# Covering a Greasy Patch with a Charged Rim

How does a small helical protein hold on to a surface that is oily in the middle and charged around the edge? That is the problem posed by our target, an HTH hxlR-type domain-containing protein from Eubacteriales. Domains of this type are known as bacterial DNA-binding regulators. Our binder is a minibinder of 81 residues, and two of its helices do most of the touching.

Target sequence: MNKDLLEIKCNVGIANVVMQGKWKFAIIHFLSQKTMRFGELHRALPNIRQGYLTQKLRELENYGLVHREVYKEVPPRVEYSLTDIGREFLPVTQAMEKWGKKYNELLRETFEEKGSE

Starting binder sequence: SDEDDGGAEGRAARRKADAEFNGLMFEAVSEAKKHNLTFDEQIDLAREISLNWDDKMSAAEQRELLRRALRKVLEKRAAAQ

Folding the sequences together gives this model.
Amino acid sequence: MNKDLLEIKCNVGIANVVMQGKWKFAIIHFLSQKTMRFGELHRALPNIRQGYLTQKLRELENYGLVHREVYKEVPPRVEYSLTDIGREFLPVTQAMEKWGKKYNELLRETFEEKGSE
Amino acid sequence: SDEDDGGAEGRAARRKADAEFNGLMFEAVSEAKKHNLTFDEQIDLAREISLNWDDKMSAAEQRELLRRALRKVLEKRAAAQ
């Protein structure tokens, strides 16, 4: 976990950092279900370049949301898992989805009501 | 990609495309729960979406991608029985 995180002043701001970018949500979702190796994650998300996936995993590790474990064998085996605080982000994503669904229903009612007359 | 941002307008377009991809993946997770997909089936669903995703897809194209990906996963399940 990176000590620079103490400089984030807005509690909601840390959630934005996680939700910005294309891949972090999917990574967190898969790791919520099991510990995975790099190759397993890449096979789930094959259009991400390997260097970029490495960068996203490192970002999540630096935020303290993902744990990276290196097992000393030949070649070394590296596994990724969610930390306890990383797992606690899952309900946040569920709340965002629920709110977004309501918002989309409101948009449909607003524009379809105008057109239904 | 994130590597070639193209200034303020490029960054805004990238953020929009990223938000739409995240939205589709979130809907895929919702569908996975509704259909009780196994972990391997969820991997297959995400793989199909990722392989066929285009940042310039319309909302209709994104919705069709999810439907098609889910159908492929469910058909594979049926064939394995």

Look at the target's site. Trp23, Phe25, Ala26 and Phe30 offer greasy surface, and Leu45 and Pro46 add more from a loop. Around them sit polar and charged groups: Lys22, His29, Gln33, Lys34, Arg43, Glu97 and Lys101. A binder has to cover the first group without leaving the second unsatisfied. At each step we change the parent, meaning the best design so far, and ask what happens. Structures and outcomes alike are computed by a model; they are plausible, but nobody has measured them.

## 1. F26R

Binder Phe26, on helix 1, lies against the target's Phe25, Thr93 and Glu97. Swap it for arginine, with an acid so close by: keep or toss, binding-wise?

Toss; predicted binding worsens by a large margin, and the parent stands. The model cannot settle on a position for Arg26. Glu97 might have welcomed a positive charge, but the likely trouble is that a charged chain makes a poor partner for the greasy Phe25.

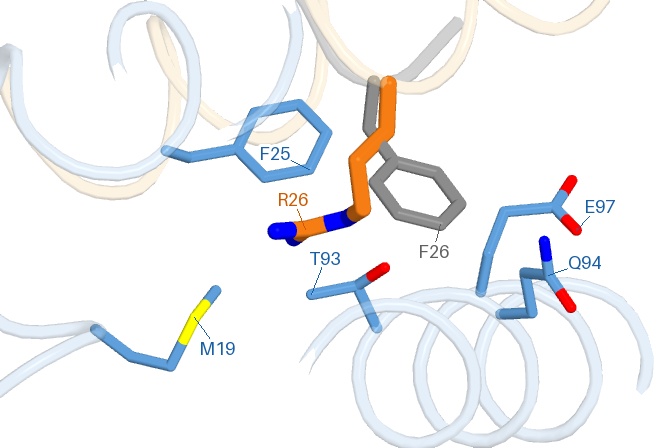
Close-up of F26R, the variant laid onto the earlier design's pose, with the old side chain gray, the new one orange, and the target's Met19, Phe25, Thr93, Gln94 and Glu97 blue. Each close-up shows one of several predicted models, with close polar atoms joined by dashes; only those that persist from model to model count as bonds in the text.

## 2. Q42E

Binder Gln42, on helix 2, hydrogen-bonds to the target's His29 and Gln33. Glutamate has nearly the same shape but carries a negative charge. Would this swap improve the parent's predicted hold on the target?

No, a setback is predicted, so Gln42 stays. Glu42 keeps the bond to His29 and loses the one to Gln33. Nearby, binder Asn22 gives up its bond to the backbone of Met19 and leans on the target's Phe25 instead. The missing Gln33 bond is a likely part of the cost.

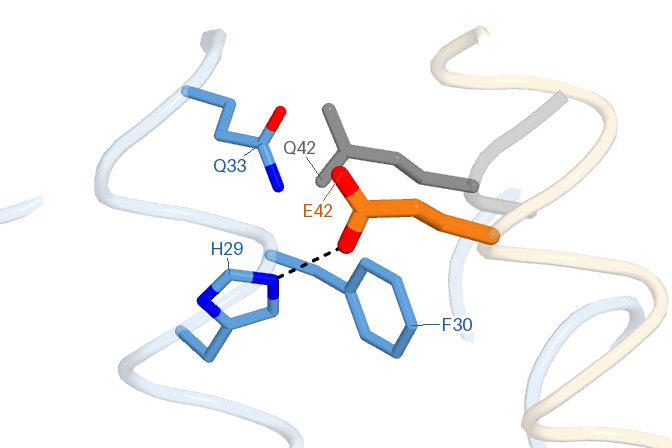
Close-up of Q42E with the target's His29, Phe30 and Gln33.

## 3. F26M and I43V

Two swaps arrive together. Phe26 still touches the target's Phe25, Thr93 and Glu97; binder Ile43, on helix 2, touches Phe30 and Ala44. Is the F26M and I43V variant likely to gain or lose affinity?

Likely to gain, the model says, and both swaps are carried forward into a new parent. Met26 now reaches Met19, Phe25 and Thr93, while Val43 keeps both of its neighbours. Methionine is greasy and flexible, which may suit this spot, but the pair was tested as one and we cannot divide the credit.

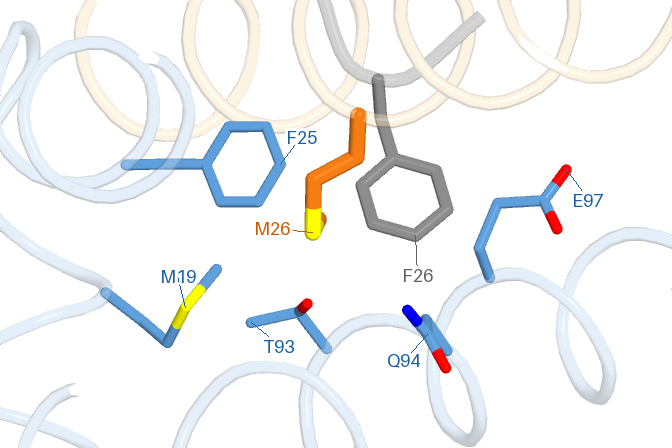
Close-up of F26M with the target's Met19, Phe25, Thr93, Gln94 and Glu97.

## 4. F21L

Binder Phe21, on helix 1, rests on the target's Lys22 and Trp23. Leucine is greasy too, but it has no ring. Where should this variant rank against the parent?

Level with it, by prediction, and the parent stays. Leu21 touches the same two residues, and binder Met25 picks up Trp23 and Ala26. Perhaps any greasy side chain of fair size serves here.

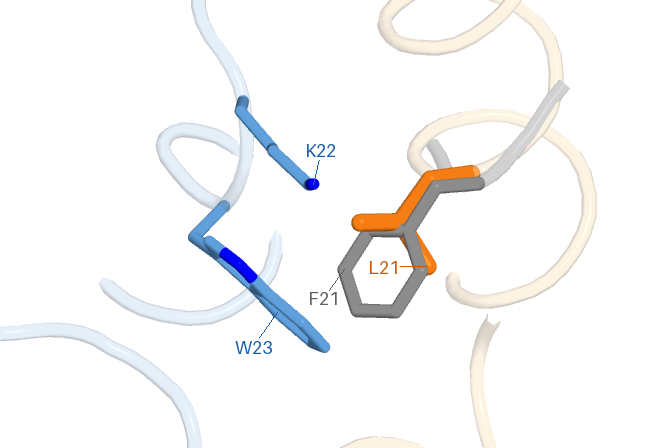
Close-up of F21L with the target's Lys22 and Trp23.

## 5. M25F and A46S

Binder Met25, on helix 1, touches the target's Phe25. Binder Ala46, on helix 2, touches Phe30. Make them phenylalanine and serine together: is predicted binding increased, decreased or unchanged?

Increased, and both swaps join the parent. The binder's new Phe25 spreads over the target's Phe25, Ala26, His29 and Phe30. Ser46 stays against Phe30 and adds a hydrogen bond to the backbone of Ala44. An aromatic ring among aromatic neighbours and a small polar group beside open backbone both make chemical sense, though nothing here separates them.

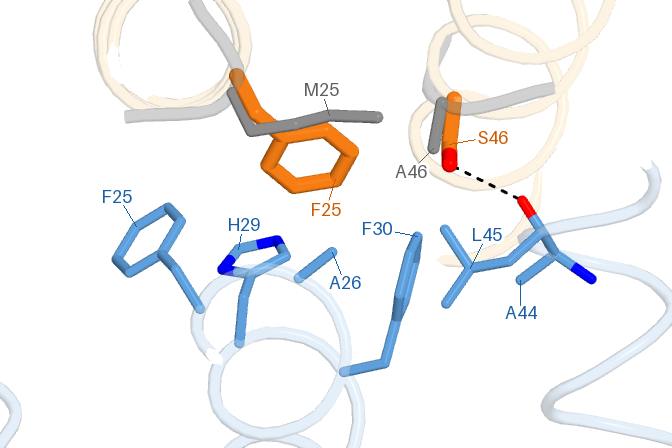
Close-up of M25F and A46S with the target's Phe25, Ala26, His29, Phe30, Ala44 and Leu45.

## 6. T38S

Binder Thr38 sits in a loop and has no steady contact with the target. Suppose someone claims that T38S makes a better binder than the parent. Agree or disagree?

Disagree; the two are predicted to be about equal, and threonine stays. Ser38 touches nothing either. A mild swap away from the interface probably has little to act on.

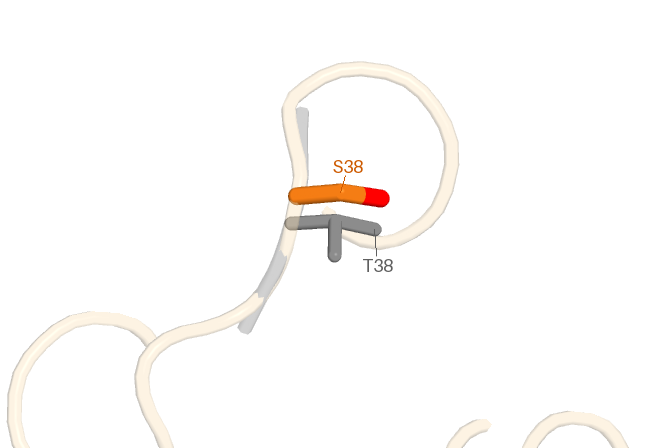
Close-up of T38S, where no target residue is close enough to be drawn.

## 7. F21D and V43I

Phe21 again rests on Lys22 and Trp23, and Val43 on Phe30 and Ala44. Now put aspartate at the first position and return isoleucine to the second. Keep or toss?

Toss; predicted binding falls sharply, and the parent is unchanged. Neither new side chain can be placed with confidence. Asp21 could have paired with Lys22, but it offers Trp23 no greasy surface, which may be what hurts. Isoleucine was at position 43 in the starting design, so suspicion leans towards Asp21 without settling there.

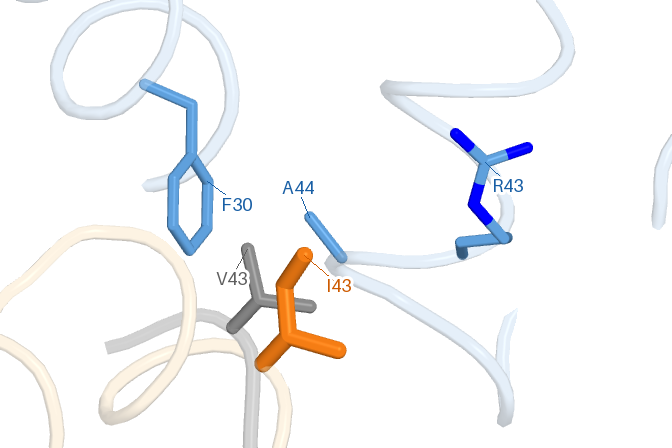
Close-up of V43I with the target's Phe30, Arg43 and Ala44.

## 8. M26V and F39Y

Met26 now touches the target's Phe25 and Glu97. Binder Phe39, on helix 2, covers Phe30, Gln33, Lys34 and Met36. Would valine at 26 and tyrosine at 39 improve the parent?

No, the prediction is a setback, and neither swap is kept. Val26 holds the same two contacts, but Tyr39 keeps only Lys34. Tyrosine's added hydroxyl is polar, perhaps a poor fit beside Phe30 and Met36, though the valine may share the blame.

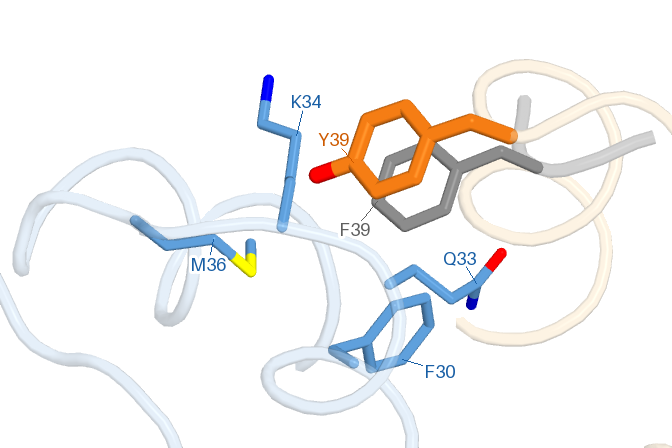
Close-up of F39Y with the target's Phe30, Gln33, Lys34 and Met36.

## 9. V43L

Val43 sits against the target's Phe30 and Ala44. Leucine is just as greasy and a little larger. Is it likely to gain or lose affinity?

Likely to lose some, according to the model, so valine stays. Yet Leu43 touches the same two residues, and the contacts do not explain the drop. The extra bulk may be less welcome here.

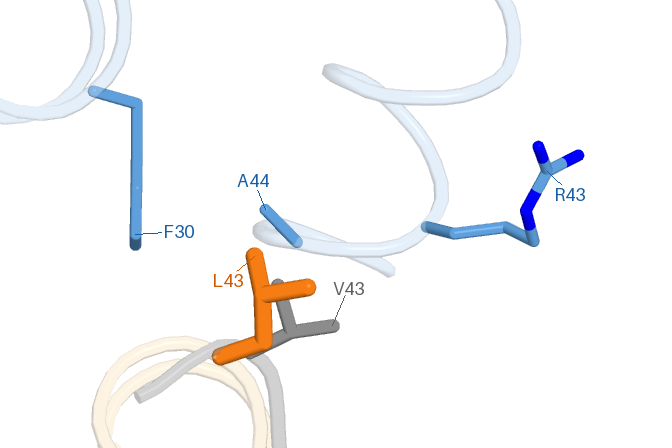
Close-up of V43L with the target's Phe30, Arg43 and Ala44.

## 10. Q42S and L51T

Gln42 holds its hydrogen bonds to His29 and Gln33, while binder Leu51, further along helix 2, lies on Pro46. Shorten both, to serine and threonine. How does the variant rank against the parent?

Far below it, in the model's estimate, and the parent stays. Ser42 only brushes Phe30, and Thr51 only grazes Pro46 and Asn47. Both new side chains are smaller, so lost reach is a fair guess, but which loss matters more?

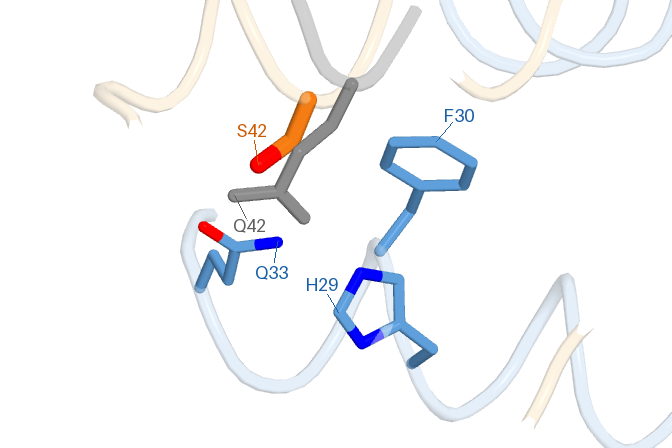
Close-up of Q42S with the target's His29, Phe30 and Gln33.

## 11. V29H and L51M

Binder Val29, on helix 1, touches the target's Phe25 and His29; Leu51 touches Pro46. With histidine and methionine in their places, is predicted binding increased, decreased or unchanged?

Decreased, and by a lot; both swaps are dropped. The binder's His29 hydrogen-bonds to the target's His29 but leaves Phe25, and Met51 still covers Pro46. Binder Lys34 also ends up near the target's Lys101, like charge facing like. Trading a greasy contact for a polar one may be the cost, though the pair is not separated.

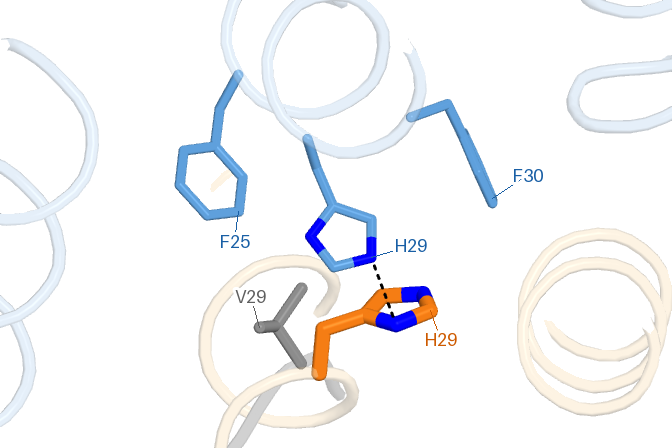
Close-up of V29H with the target's Phe25, His29 and Phe30.

## 12. K33P and R47P

Binder Lys33, on helix 1, makes slight contact with Gln94. Binder Arg47, on helix 2, does more: it bonds to the backbone of Arg43 and lies along Arg43, Ala44 and Pro46. Claim: prolines at both positions make a better binder. Do you agree?

Disagree; the pair is predicted to bind far worse, and the parent stands. Neither proline can be placed with confidence. Proline commonly disrupts helices, and both positions lie in one, so the binder's own shape may suffer.

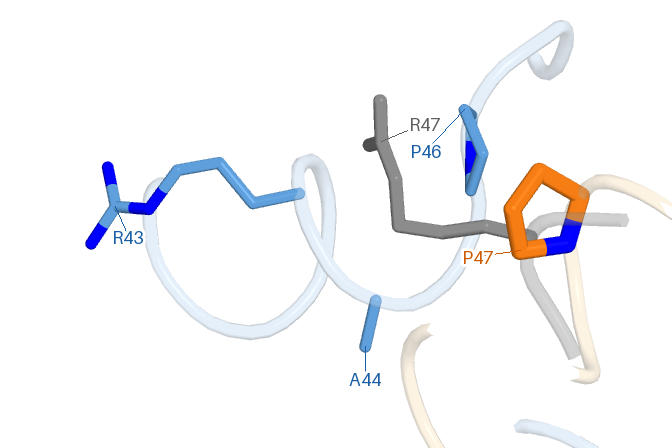
Close-up of R47P with the target's Arg43, Ala44 and Pro46.

## 13. F39M

Phe39 covers the target's Phe30, Gln33, Lys34 and Met36. Methionine is greasy and flexible. Keep or toss?

Toss; predicted binding worsens, and Phe39 remains. Met39 still touches all four residues, so the contact list gives no explanation. What has gone is the aromatic ring, and that may be what this position needs.

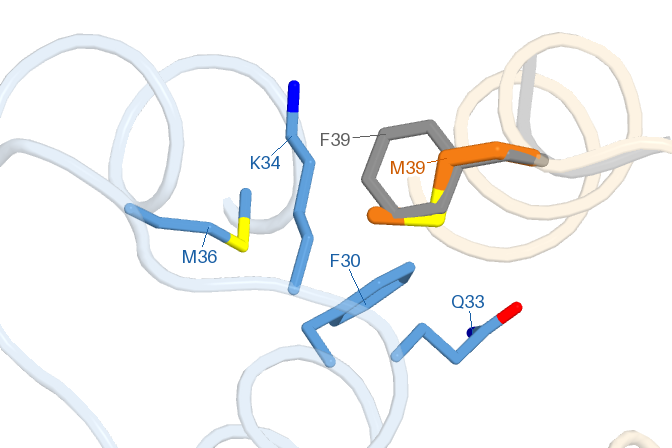
Close-up of F39M with the target's Phe30, Gln33, Lys34 and Met36.

## 14. K33Y and R47Q

Lys33 still only skims Gln94, and Arg47 holds Arg43's backbone while touching Arg43, Ala44 and Pro46. Would tyrosine and glutamine here improve the parent?

No, it is a lateral change by prediction, and the parent stays. Tyr33 finds no steady partner. Gln47 keeps the bond to Arg43's backbone and the contact with Pro46, which may be enough to hold the level.

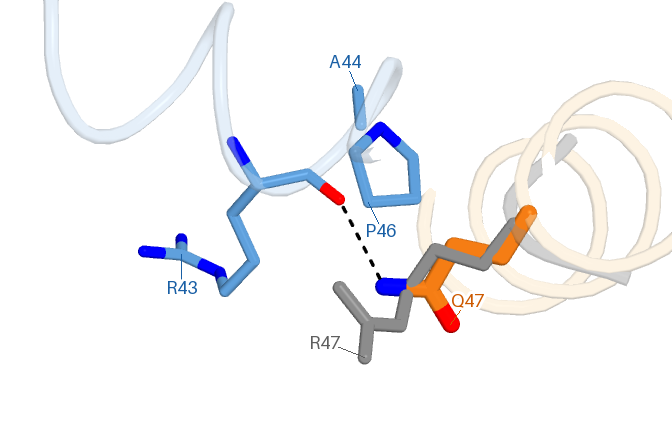
Close-up of R47Q with the target's Arg43, Ala44 and Pro46.

## 15. D2W

Binder Asp2 lies in a loop near the start of the chain and has no steady contact with the target. Tryptophan is large and greasy. Does it gain or lose affinity?

Likely neither; predicted affinity holds, and Asp2 stays. Trp2 touches nothing on the target either, so its size probably goes unused.

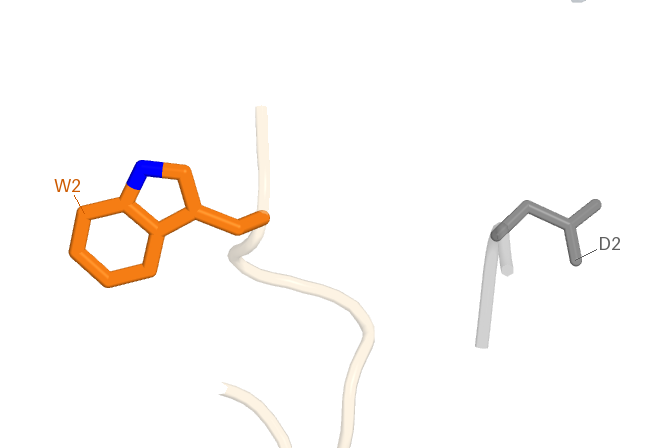
Close-up of D2W, the old binder laid onto the new pose, where no target residue is close enough to be drawn.

## 16. F21L and K33A

F21L returns, this time in a parent carrying Phe25, and alongside K33A. Phe21 touches Lys22 and Trp23; Lys33 has only its slight contact with Gln94. How should the variant rank?

Below the parent, the model predicts, so both swaps are dropped. Leu21 keeps its two contacts and Ala33 has none. Meanwhile the binder's Phe25 shifts to Trp23 and Leu45, leaving His29 and Phe30. That shift may be the cost, but neither swap can be singled out.

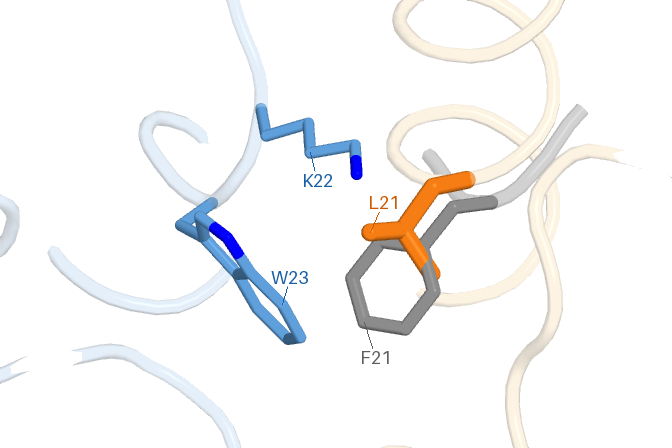
Close-up of F21L with the target's Lys22 and Trp23.

## 17. Q42S

Here is serine at 42 again, now alone. Gln42 bonds to His29 and Gln33. Is predicted binding increased, decreased or unchanged?

Decreased, and greatly; glutamine stays. Ser42 makes only faint contact with His29 and Phe30, and both hydrogen bonds are gone. The shorter side chain probably cannot replace them. This swap alone is enough for a large predicted loss, which makes it a strong suspect in step 10.

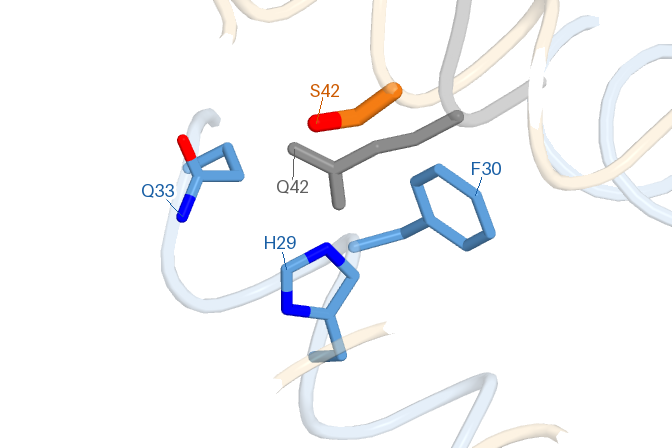
Close-up of Q42S with the target's His29, Phe30 and Gln33.

## 18. S46T and L51A

Ser46 touches Phe30 and bonds to the backbone of Ala44; Leu51 covers Pro46. Claim: threonine and alanine at these positions bind better. Agree?

Disagree; the variant is predicted to bind worse, and the parent holds. Thr46 turns to Trp23 and loses both of serine's contacts. Ala51 merely grazes Asn47. Less greasy cover over Pro46 and a lost hydrogen bond could each contribute.

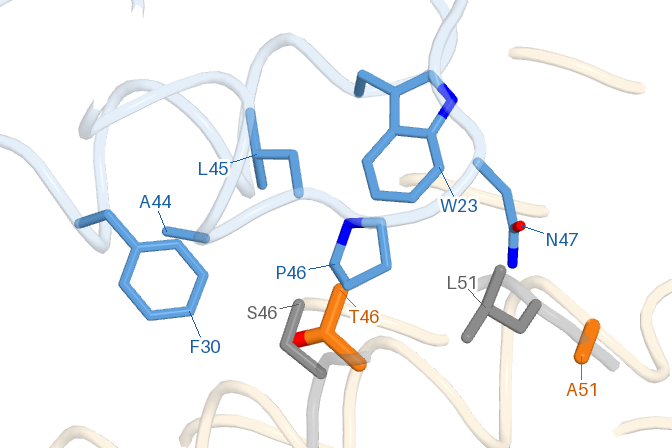
Close-up of S46T and L51A with the target's Trp23, Phe30, Ala44, Leu45, Pro46 and Asn47.

## 19. S50I

Binder Ser50, on helix 2, uses its backbone to hydrogen-bond to Asn47, while its side chain adds little. Make it isoleucine: keep or toss?

Keep; predicted binding improves, and Ile50 enters the parent. It gives up the Asn47 bond and settles against Trp23, Leu45 and Pro46. Binder Ser30 also gains a bond to Glu97, while Phe21 loses Trp23. Greasy side chain on greasy surface is the likely gain.

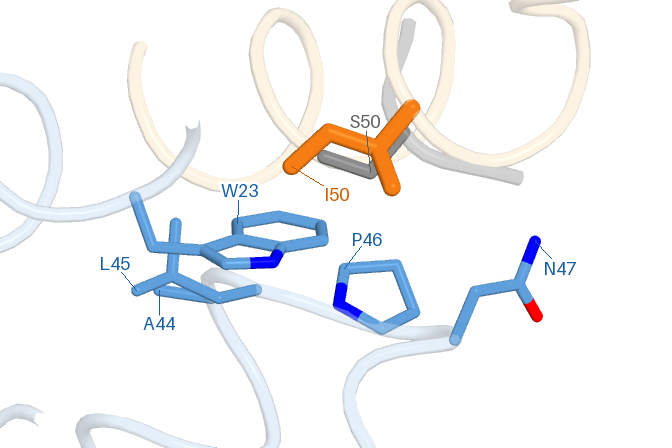
Close-up of S50I with the target's Trp23, Ala44, Leu45, Pro46 and Asn47.

## What this target wants from a binder

The last parent is the overall best, predicted to bind far better than the start. It carries F26M, I43V, M25F, A46S and S50I.

Final binder sequence: SDEDDGGAEGRAARRKADAEFNGLFMEAVSEAKKHNLTFDEQVDLSREIILNWDDKMSAAEQRELLRRALRKVLEKRAAAQ

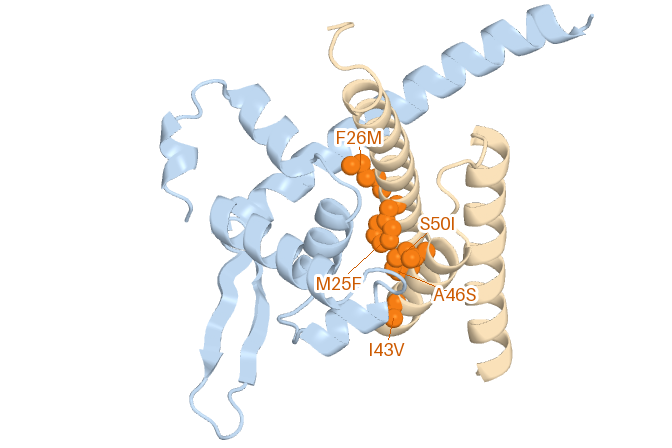
The whole final complex, with the target pale blue, the binder pale orange, and the side chains that differ from the start shown as orange spheres.

So what do the predictions favor? On helix 1, greasy side chains at 21, 25, 26 and 29 face the target's Lys22, Phe25, Ala26 and His29. Phenylalanine at 25 and methionine at 26 each came in with a partner, so their separate worth is open. Arginine at 26 is strongly disfavored. Leucine at 21 held level once and fell once in company, while aspartate there and histidine at 29 appeared only in losing pairs.

On helix 2, the clearest lesson is Gln42: keep its length and its neutral amide, since glutamate and serine each lose ground alone. Keep an aromatic ring without a hydroxyl at 39; methionine alone is worse, and tyrosine failed alongside another swap. Valine at 43 is favored over leucine, and isoleucine at 50 over serine. Serine at 46 looks useful, with less certainty. At 47, a polar side chain that reaches Arg43's backbone seems sufficient, and proline is best avoided. Leucine at 51 covers Pro46, but its replacements were never tried alone.

Asp18, Asn22 and Asp55 meet the rim around Lys22, Asp55 through a salt bridge. They were never swapped, so keeping them is the cautious choice. Loop positions 2 and 38, away from the target, offer little to gain by the swaps tried.